# Fitting a minibinder to a helix on a PIN domain protein

The surface covered by this binder was a short helix, flanked by loops and a nearby strand, on a PIN domain-containing protein from Mycobacteriales. The binder, a helical protein of 81 residues, met it through its first and third helices.

Target sequence: MSGIVFDTAAVLGWIHNHPYPQGIYWSFVEHGGIVVIPAAVLAAAEATERNRDALAVLLDAPHTLVSVLDRAAAADLGALLRRRVHSDQADMLITAAHAITEATSRGWYVLTDRAELLTQIDPKVLFDTLP

Starting design: MKKETKKEIEKLLEKLAKELDEVYESGEITEEDLEEFRKELNKIYDILSKHPLSVGEEHFLFRFEAVVFWYKVLIKIKEAQ

Modelled complex:
């Protein structure tokens, strides 16, 4: 099974009908893949986006998976941040860390506009850069 | 695909996406732009057609399909002008 992880910018770009995140999404869908939205990323998108209908369309689409930030996921992203960033920066990087850990655990790419930041946190992350 | 081939297609896809976005954001779409994009798409298609994808490499095809879709969006925008 193939998939891709959407960072916050990819979610927002999709909602705003930018051709690239839209094209990526539907290509994965057409080939039976999934698009993972980490719950922390979803929370950031919810905080920013006023158009609840557009977000609901994405979330209700059949190949969208919202990955939970459960106890195990929290431990994984917490360990990454503890190891890689200064402790007073960790709260600011939860969305990035959740996207990284969801992608690296699956061997998948993150669709993101902040690849430099993601790479600084985890040099092994794979990414596709939003233009 | 071989490592060198993956690096080449990665570079081509990234370059094309940036160029498509520049034209898309500007709104100034010329026939010269579209011809150049078509050449770049053909180059990527040629690589994909000659090199079988391994498990985990499907994203190259999907990213190619995304830039093809974007190219078609630009055509429609230009036709509306």
């Amino acid at each position: 099974m193939s998939g891709i992880v959407f960072d916050t910018a990819a979610v927002l770009g999709w909602i705003h009908n930018h051709p690239y995140p839209q094209g990526i999404y539907w290509s994965f869908v057409e080939h039976g893949g999934i698009v993972v939205i980490p719950a922390a990323v979803l929370a950031a998108a919810e905080a920013t986006e006023r158009n609840r209908d557009a977000l609901a369309v994405l979330l209700d689409a059949p190949h969208t998976l919202v990955s939970v930030l459960d106890r195990a996921a929290a431990a994984d992203l917490g360990a990454l941040l503890r190891r890689r960033v200064h402790s007073d920066q960790a709260d600011m990087l939860i969305t990035a860390a959740h996207a990284i850990t969801e992608a690296t655990s699956r061997g998948w790419y993150v669709l993101t506009d902040r690849a430099e930041l993601l790479t600084q946190i985890d040099p092994k992350v794979l990414f596709d850069t939003l233009p | 695909m071989k490592k060198e081939t993956k690096k080449e297609i990665e570079k081509l896809l990234e370059k094309l996406a940036k160029e498509l976005d520049e034209v898309y954001e500007s709104g100034e779409i010329t026939e010269e732009d579209l011809e150049e994009f078509r050449k770049e798409l053909n180059k990527i298609y040629d690589i994909l057609s000659k090199h079988p994808l391994s498990v985990g490499e499907e994203h190259f095809l999907f990213r190619f399909e995304a830039v093809v879709f974007w190219y078609k969006v630009l055509i429609k925008i230009k036709e509306a002008q």

Every structure and every effect on binding described here came from computation, not experiment. Each design added mutations to the working design, the best one so far, and was compared with it.

## Design 1

With R38E, P52D and F62V, computed binding went up. Binder F62 had rested on target S27, F28 and H31, with a backbone hydrogen bond to S27. The smaller valine sat against the target's hydrophobic I24 and F28 instead. Positions 38 and 52 made no lasting target contact, but could still have contributed. This became the working design.

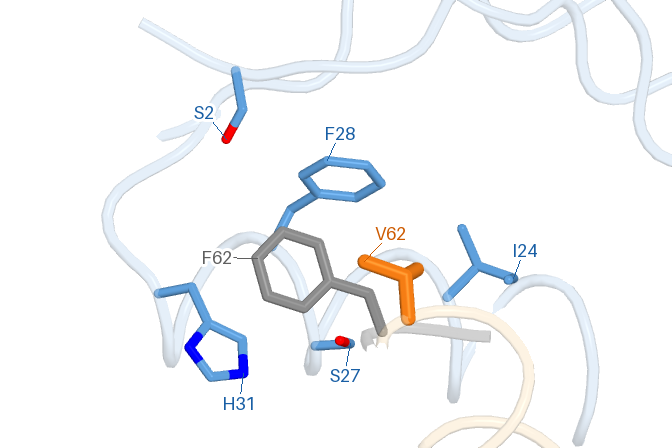
F62V near target I24, S27, F28 and H31, with the old side chain gray, the new one orange and target residues blue. Only one of the repeated predictions is pictured each time, with dashes for its possible hydrogen bonds; a bond that most other predictions lack is treated as absent in the text.

## Design 2

V62L, E65R and F69H sent computed binding sharply down, leaving no reliable model of the complex. Besides replacing the valine, they reversed the charge of E65, which had hydrogen-bonded to target S27 and H31, and put a polar ring where F69 had covered target P19, Q22 and G23.

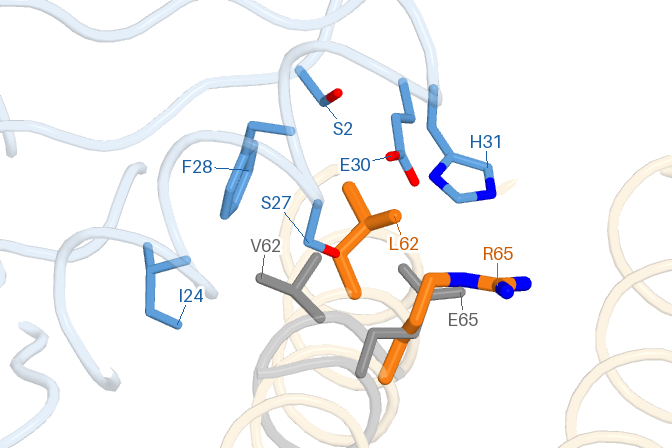
V62L and E65R beside target I24, S27, F28 and H31.

## Design 3

After A17G, R63Y and V73T, computed binding fell steeply, and the binder could not be placed with confidence. Tyrosine could not reproduce R63's salt bridge to target D128. Glycine and threonine also offered less nonpolar surface where A17 and V73 had met target P131 and P19, respectively.

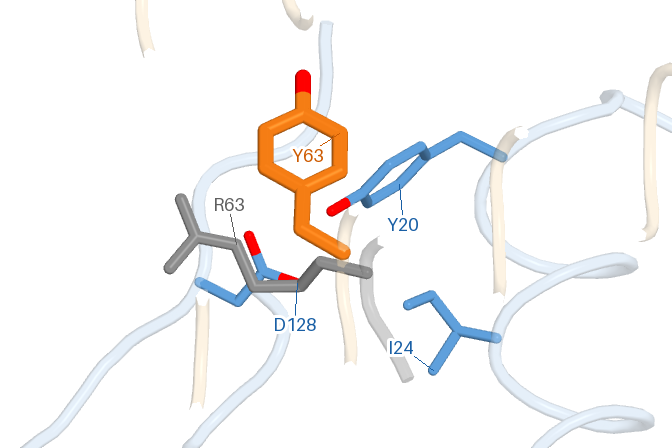
R63Y with target Y20, I24 and D128.

## Design 4

Y24F, E25I and R63K lowered computed binding. Phenylalanine still lay against target H18 and P19, and lysine kept the salt bridge to target D128. Isoleucine gave up a marginal touch on target H18, and binder V67 lost target Y20. These small shifts offered no clear explanation.

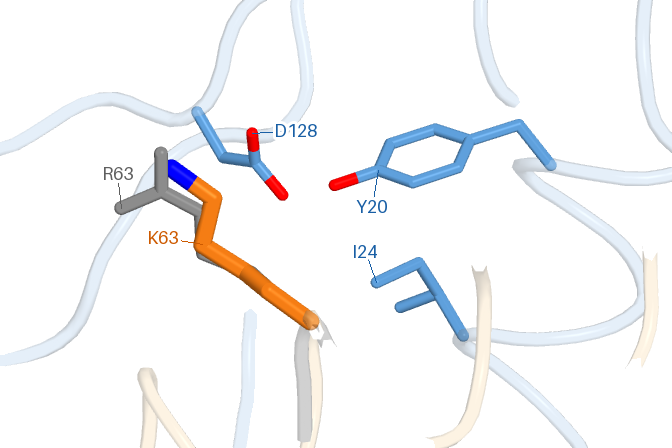
R63K near target Y20, I24 and D128.

## Design 5

Combining R63K, V67S and F69Y drove computed binding far down. The salt bridge survived, but small, polar serine only grazed target Y20, where valine had nestled against the ring. Y69 kept only target P19, and binder D21 lost target H18 and P131. Weaker packing around Y20 may have helped unseat the binder.

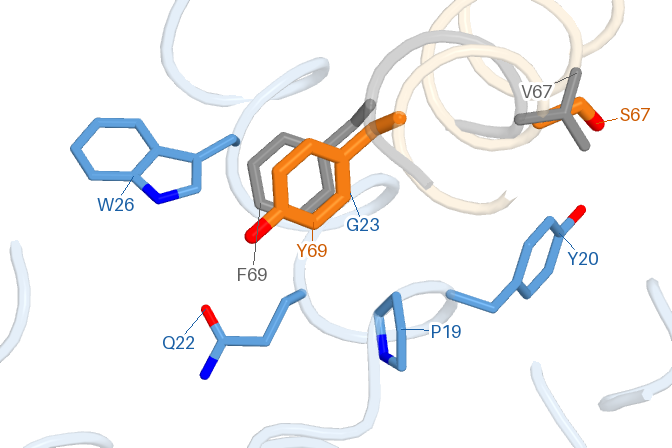
F69Y and V67S beside target P19, Y20, Q22 and G23.

## Design 6

V62H, R63K and W70T left computed binding about level. Binder W70 had spanned target H18, P19, Y20 and P131, whereas threonine reached only P19. Histidine added a hydrogen bond to target S27, and binder Y24 and E25 formed others to the target's N17 backbone and H18. Those gains may have offset the losses, but the working design stayed.

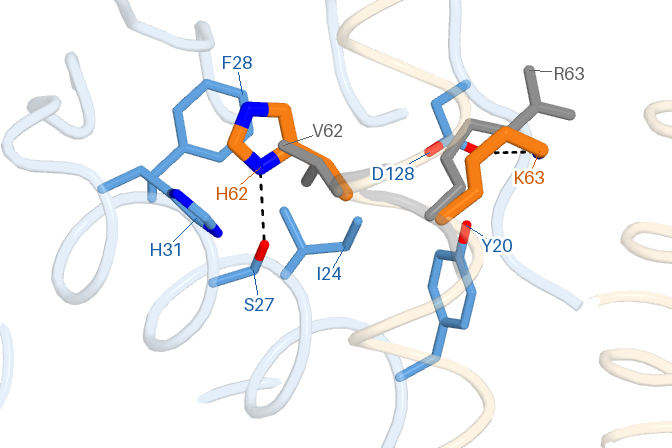
V62H and R63K among target I24, S27, F28, H31 and D128.

## Design 7

Computed binding dropped a long way with D21Y, Y24F and L61P. Tyrosine lay against target H18 without the hydrogen bond that aspartate had made, and F24 kept only target P19. L61 had scarcely reached the target, but proline, lacking a backbone NH, may have distorted the binder's third helix.

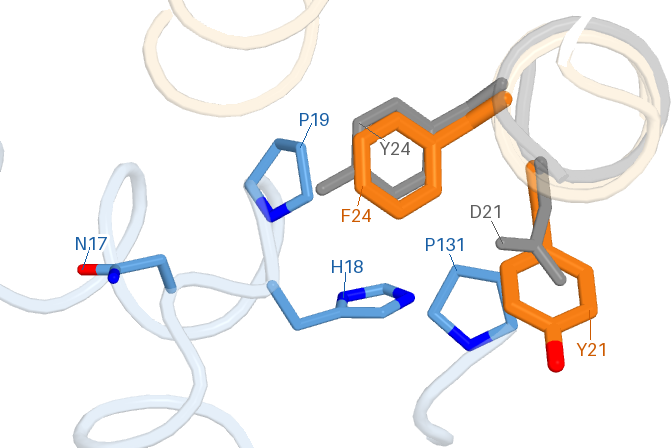
D21Y and Y24F next to target H18, P19 and P131.

## Design 8

D21E, V62P and E65R hardly moved computed binding, and none was kept. Glutamate preserved the hydrogen bond to target H18, while proline retained target F28 but lost I24. Arginine hydrogen-bonded to target S27 and H31 as E65 had, suggesting that reach and hydrogen bonding mattered more there than charge.

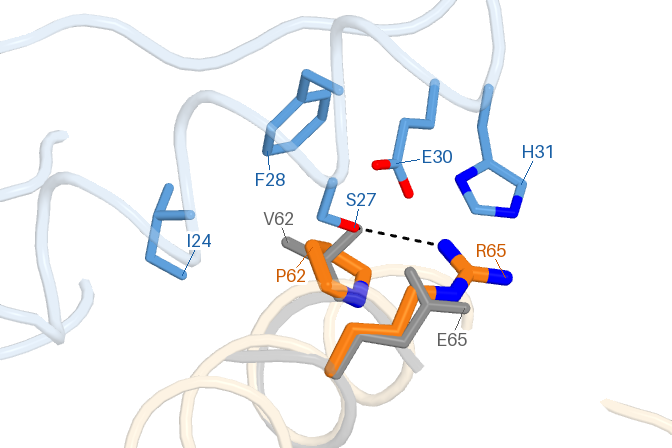
E65R and V62P facing target S27, F28, E30 and H31.

## Design 9

With V62F, E65N and A66I, computed binding plunged, and no dependable docked structure emerged. Binder A66 had tucked against target Y20, G23 and I24. Glycine lets a neighboring helix come very close, so branched isoleucine probably did not fit. The shorter asparagine may also have lacked glutamate's reach.

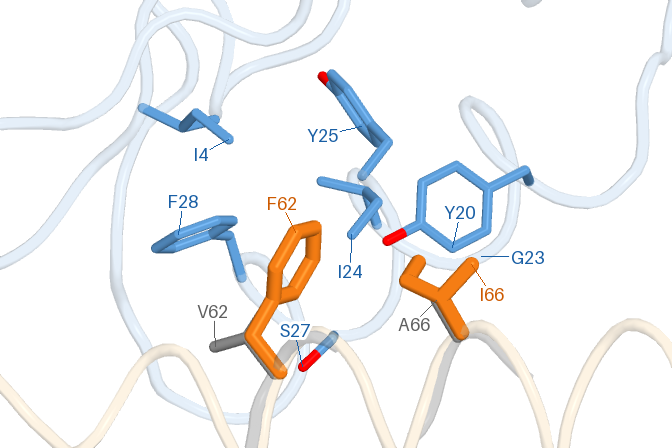
V62F and A66I laid onto the earlier design's pose, near target Y20, G23, I24 and F28.

## Design 10

V55P, V62H and F69Y raised computed binding. Histidine traded valine's contact with target I24 for S27 and H31, kept F28 and hydrogen-bonded to S27. A polar ring plausibly suited this partly polar patch. Y69 covered the same residues as F69, and position 55 remained clear of the target. No mutation could be credited alone, and the trio entered the working design.

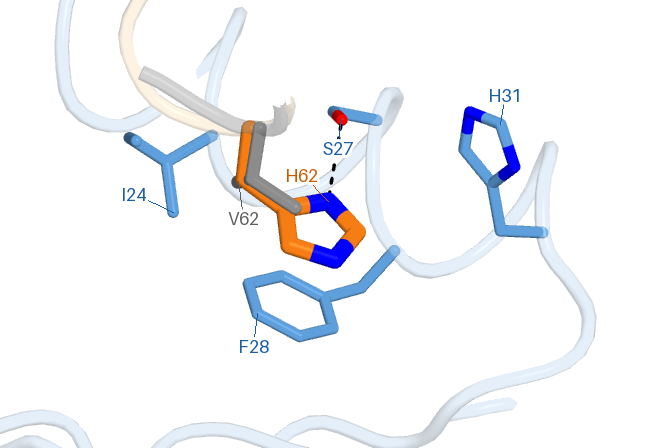
V62H against target I24, S27, F28 and H31.

## Design 11

G56Y, A66E and W70V took computed binding down severely, with no trustworthy placement of the binder. Glutamate brought bulk and charge to alanine's snug site over target G23, and valine removed tryptophan's broad ring. Tyrosine may also have crowded the spot where G56 had brushed target Y109.

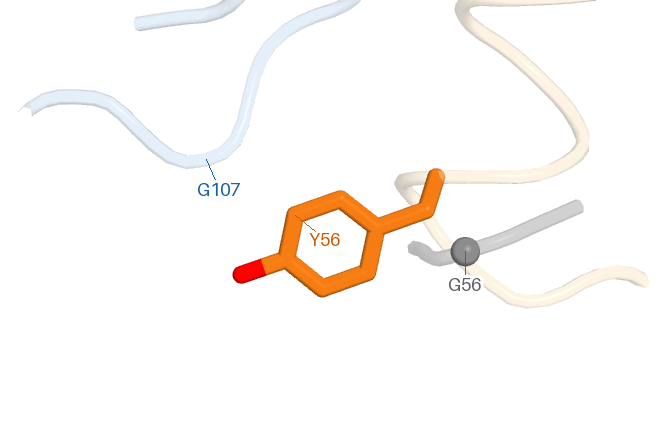
G56Y laid onto the earlier design's pose, near target G107.

## Design 12

S54T, E65D and W70T produced a large fall in computed binding. Aspartate, one carbon shorter than glutamate, held target S27 but lost H31. Threonine 70 again met only target P19, and binder D21 and Y24 slipped off target P131 and P19, respectively. Position 54 stayed outside the interface.

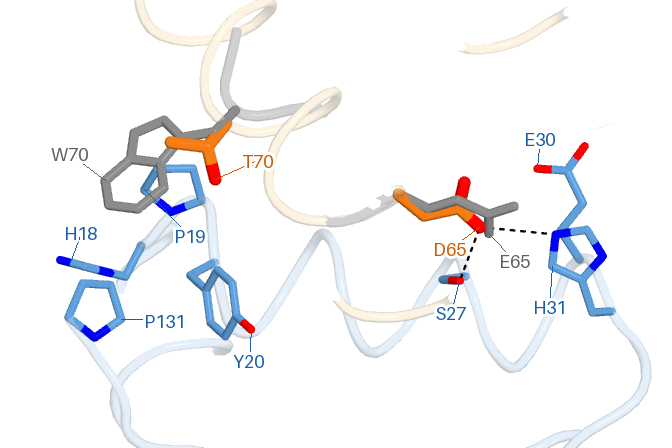
E65D and W70T with target H18, P19, Y20, S27, H31 and P131.

## Design 13

Under K11V, Y24W and W70T, computed binding sank heavily. Position 11 made no lasting contact either way. The bulkier W24 lost tyrosine's hold on target P19, and T70 gave up target H18, Y20 and P131. Losing tryptophan 70 perhaps mattered more here because the new first-helix hydrogen bonds of design 6 were absent.

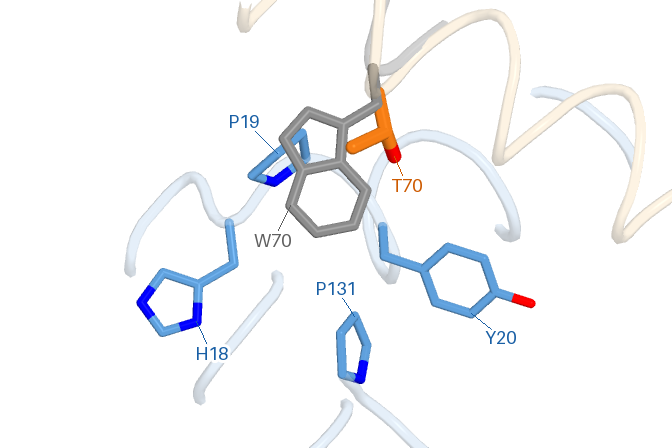
W70T beside target H18, P19, Y20 and P131.

## Design 14

H62F, E65Q and Y69H brought computed binding down. Phenylalanine kept target F28 and H31 and a backbone hydrogen bond to S27, but the smaller H69 lost target Q22. Glutamine only skimmed target S27 and H31, so matching glutamate's length was apparently not enough to keep its hydrogen bonds.

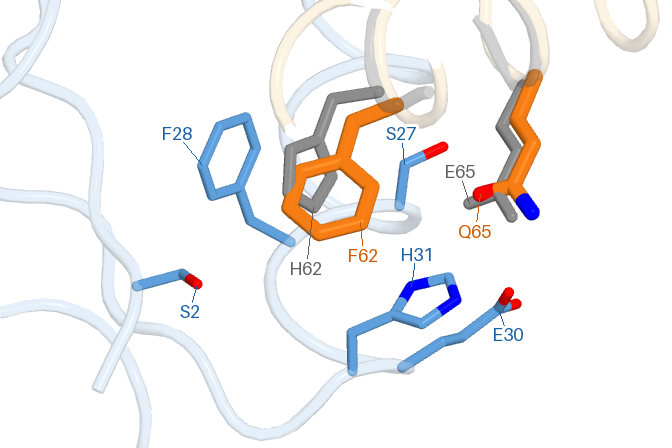
H62F and E65Q near target S27, F28, E30 and H31.

## Design 15

D21Q, K43E and F64Y made little difference to computed binding and were not carried forward. Like aspartate, glutamine hydrogen-bonded to target H18 and lay against P131, suggesting that no negative charge was needed. Positions 43 and 64 remained away from the target.

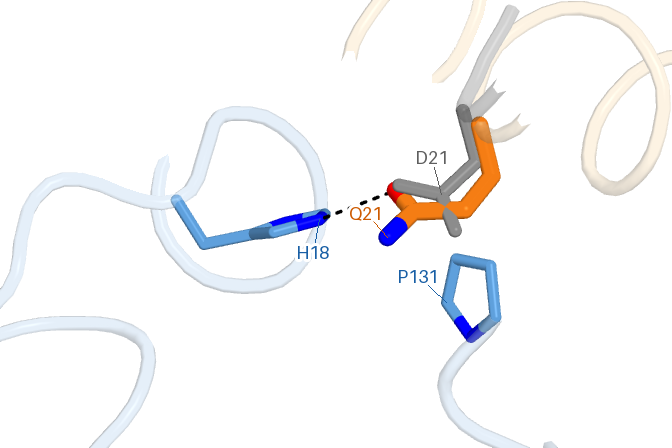
D21Q with target H18 and P131.

## Design 16

Computed binding held roughly steady with A17M, Y24H and Y69F. Methionine reached target Y20 and P131, where alanine had just grazed P131, for no net gain. H24 kept target P19, and F69 matched tyrosine's contacts, so the hydroxyl at 69 seemed dispensable. The working design stood.

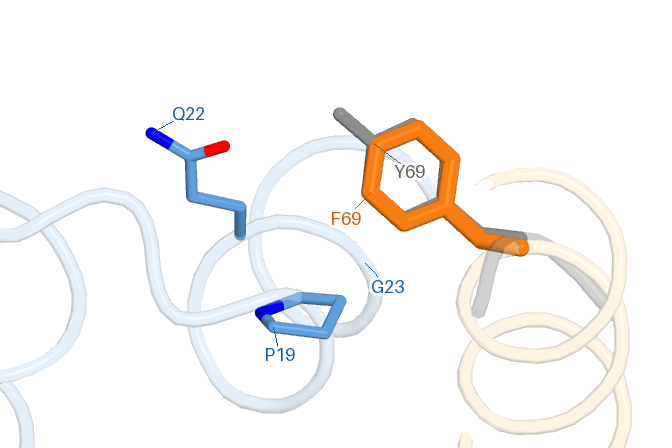
Y69F over target P19, Q22 and G23.

## What this target wants

Design 10 was the best overall, with a confidently modelled interface and higher computed binding than the start. It carried R38E, P52D, V55P, F62H and F69Y.

Final design: MKKETKKEIEKLLEKLAKELDEVYESGEITEEDLEEFEKELNKIYDILSKHDLSPGEEHFLHRFEAVVYWYKVLIKIKEAQ

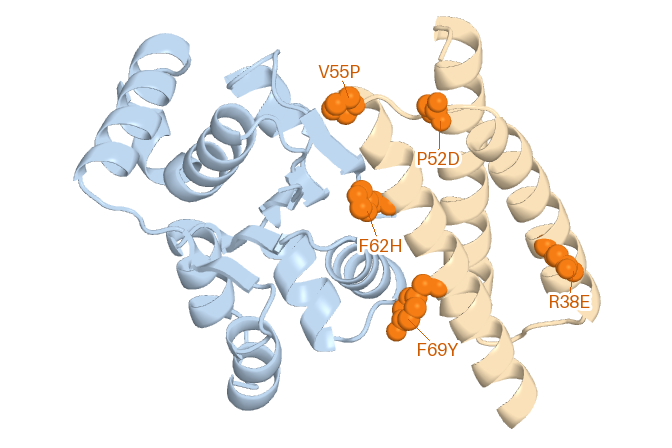
The final complex, with the target pale blue, the binder pale orange and side chains that differ from the start as orange spheres.

The predictions favored a third helix lying close along the target's helix: small A66 over target G23, nonpolar V67 on target Y20, and phenylalanine or tyrosine at 69 across target P19, Q22 and G23. Binder W70 linked the target helix to P131, although its loss was tolerated once. Binder Y24 and V73 also covered target P19.

Around that core, the predictions favored a positive residue at 63, preferably arginine, for target D128. Position 65 suited glutamate or arginine, bonding to target S27 and H31, and position 21 suited aspartate, glutamate or glutamine for target H18. Binder H59 bonded to target Y109. Position 62 accepted several shapes beside target F28, with histidine in the best design.

Mutations always came in groups, so the cautions are inferences. The predictions argued against bulk at 66, serine at 67, histidine at 69, short side chains at 65, proline at 61 and giving up the salt bridge at 63.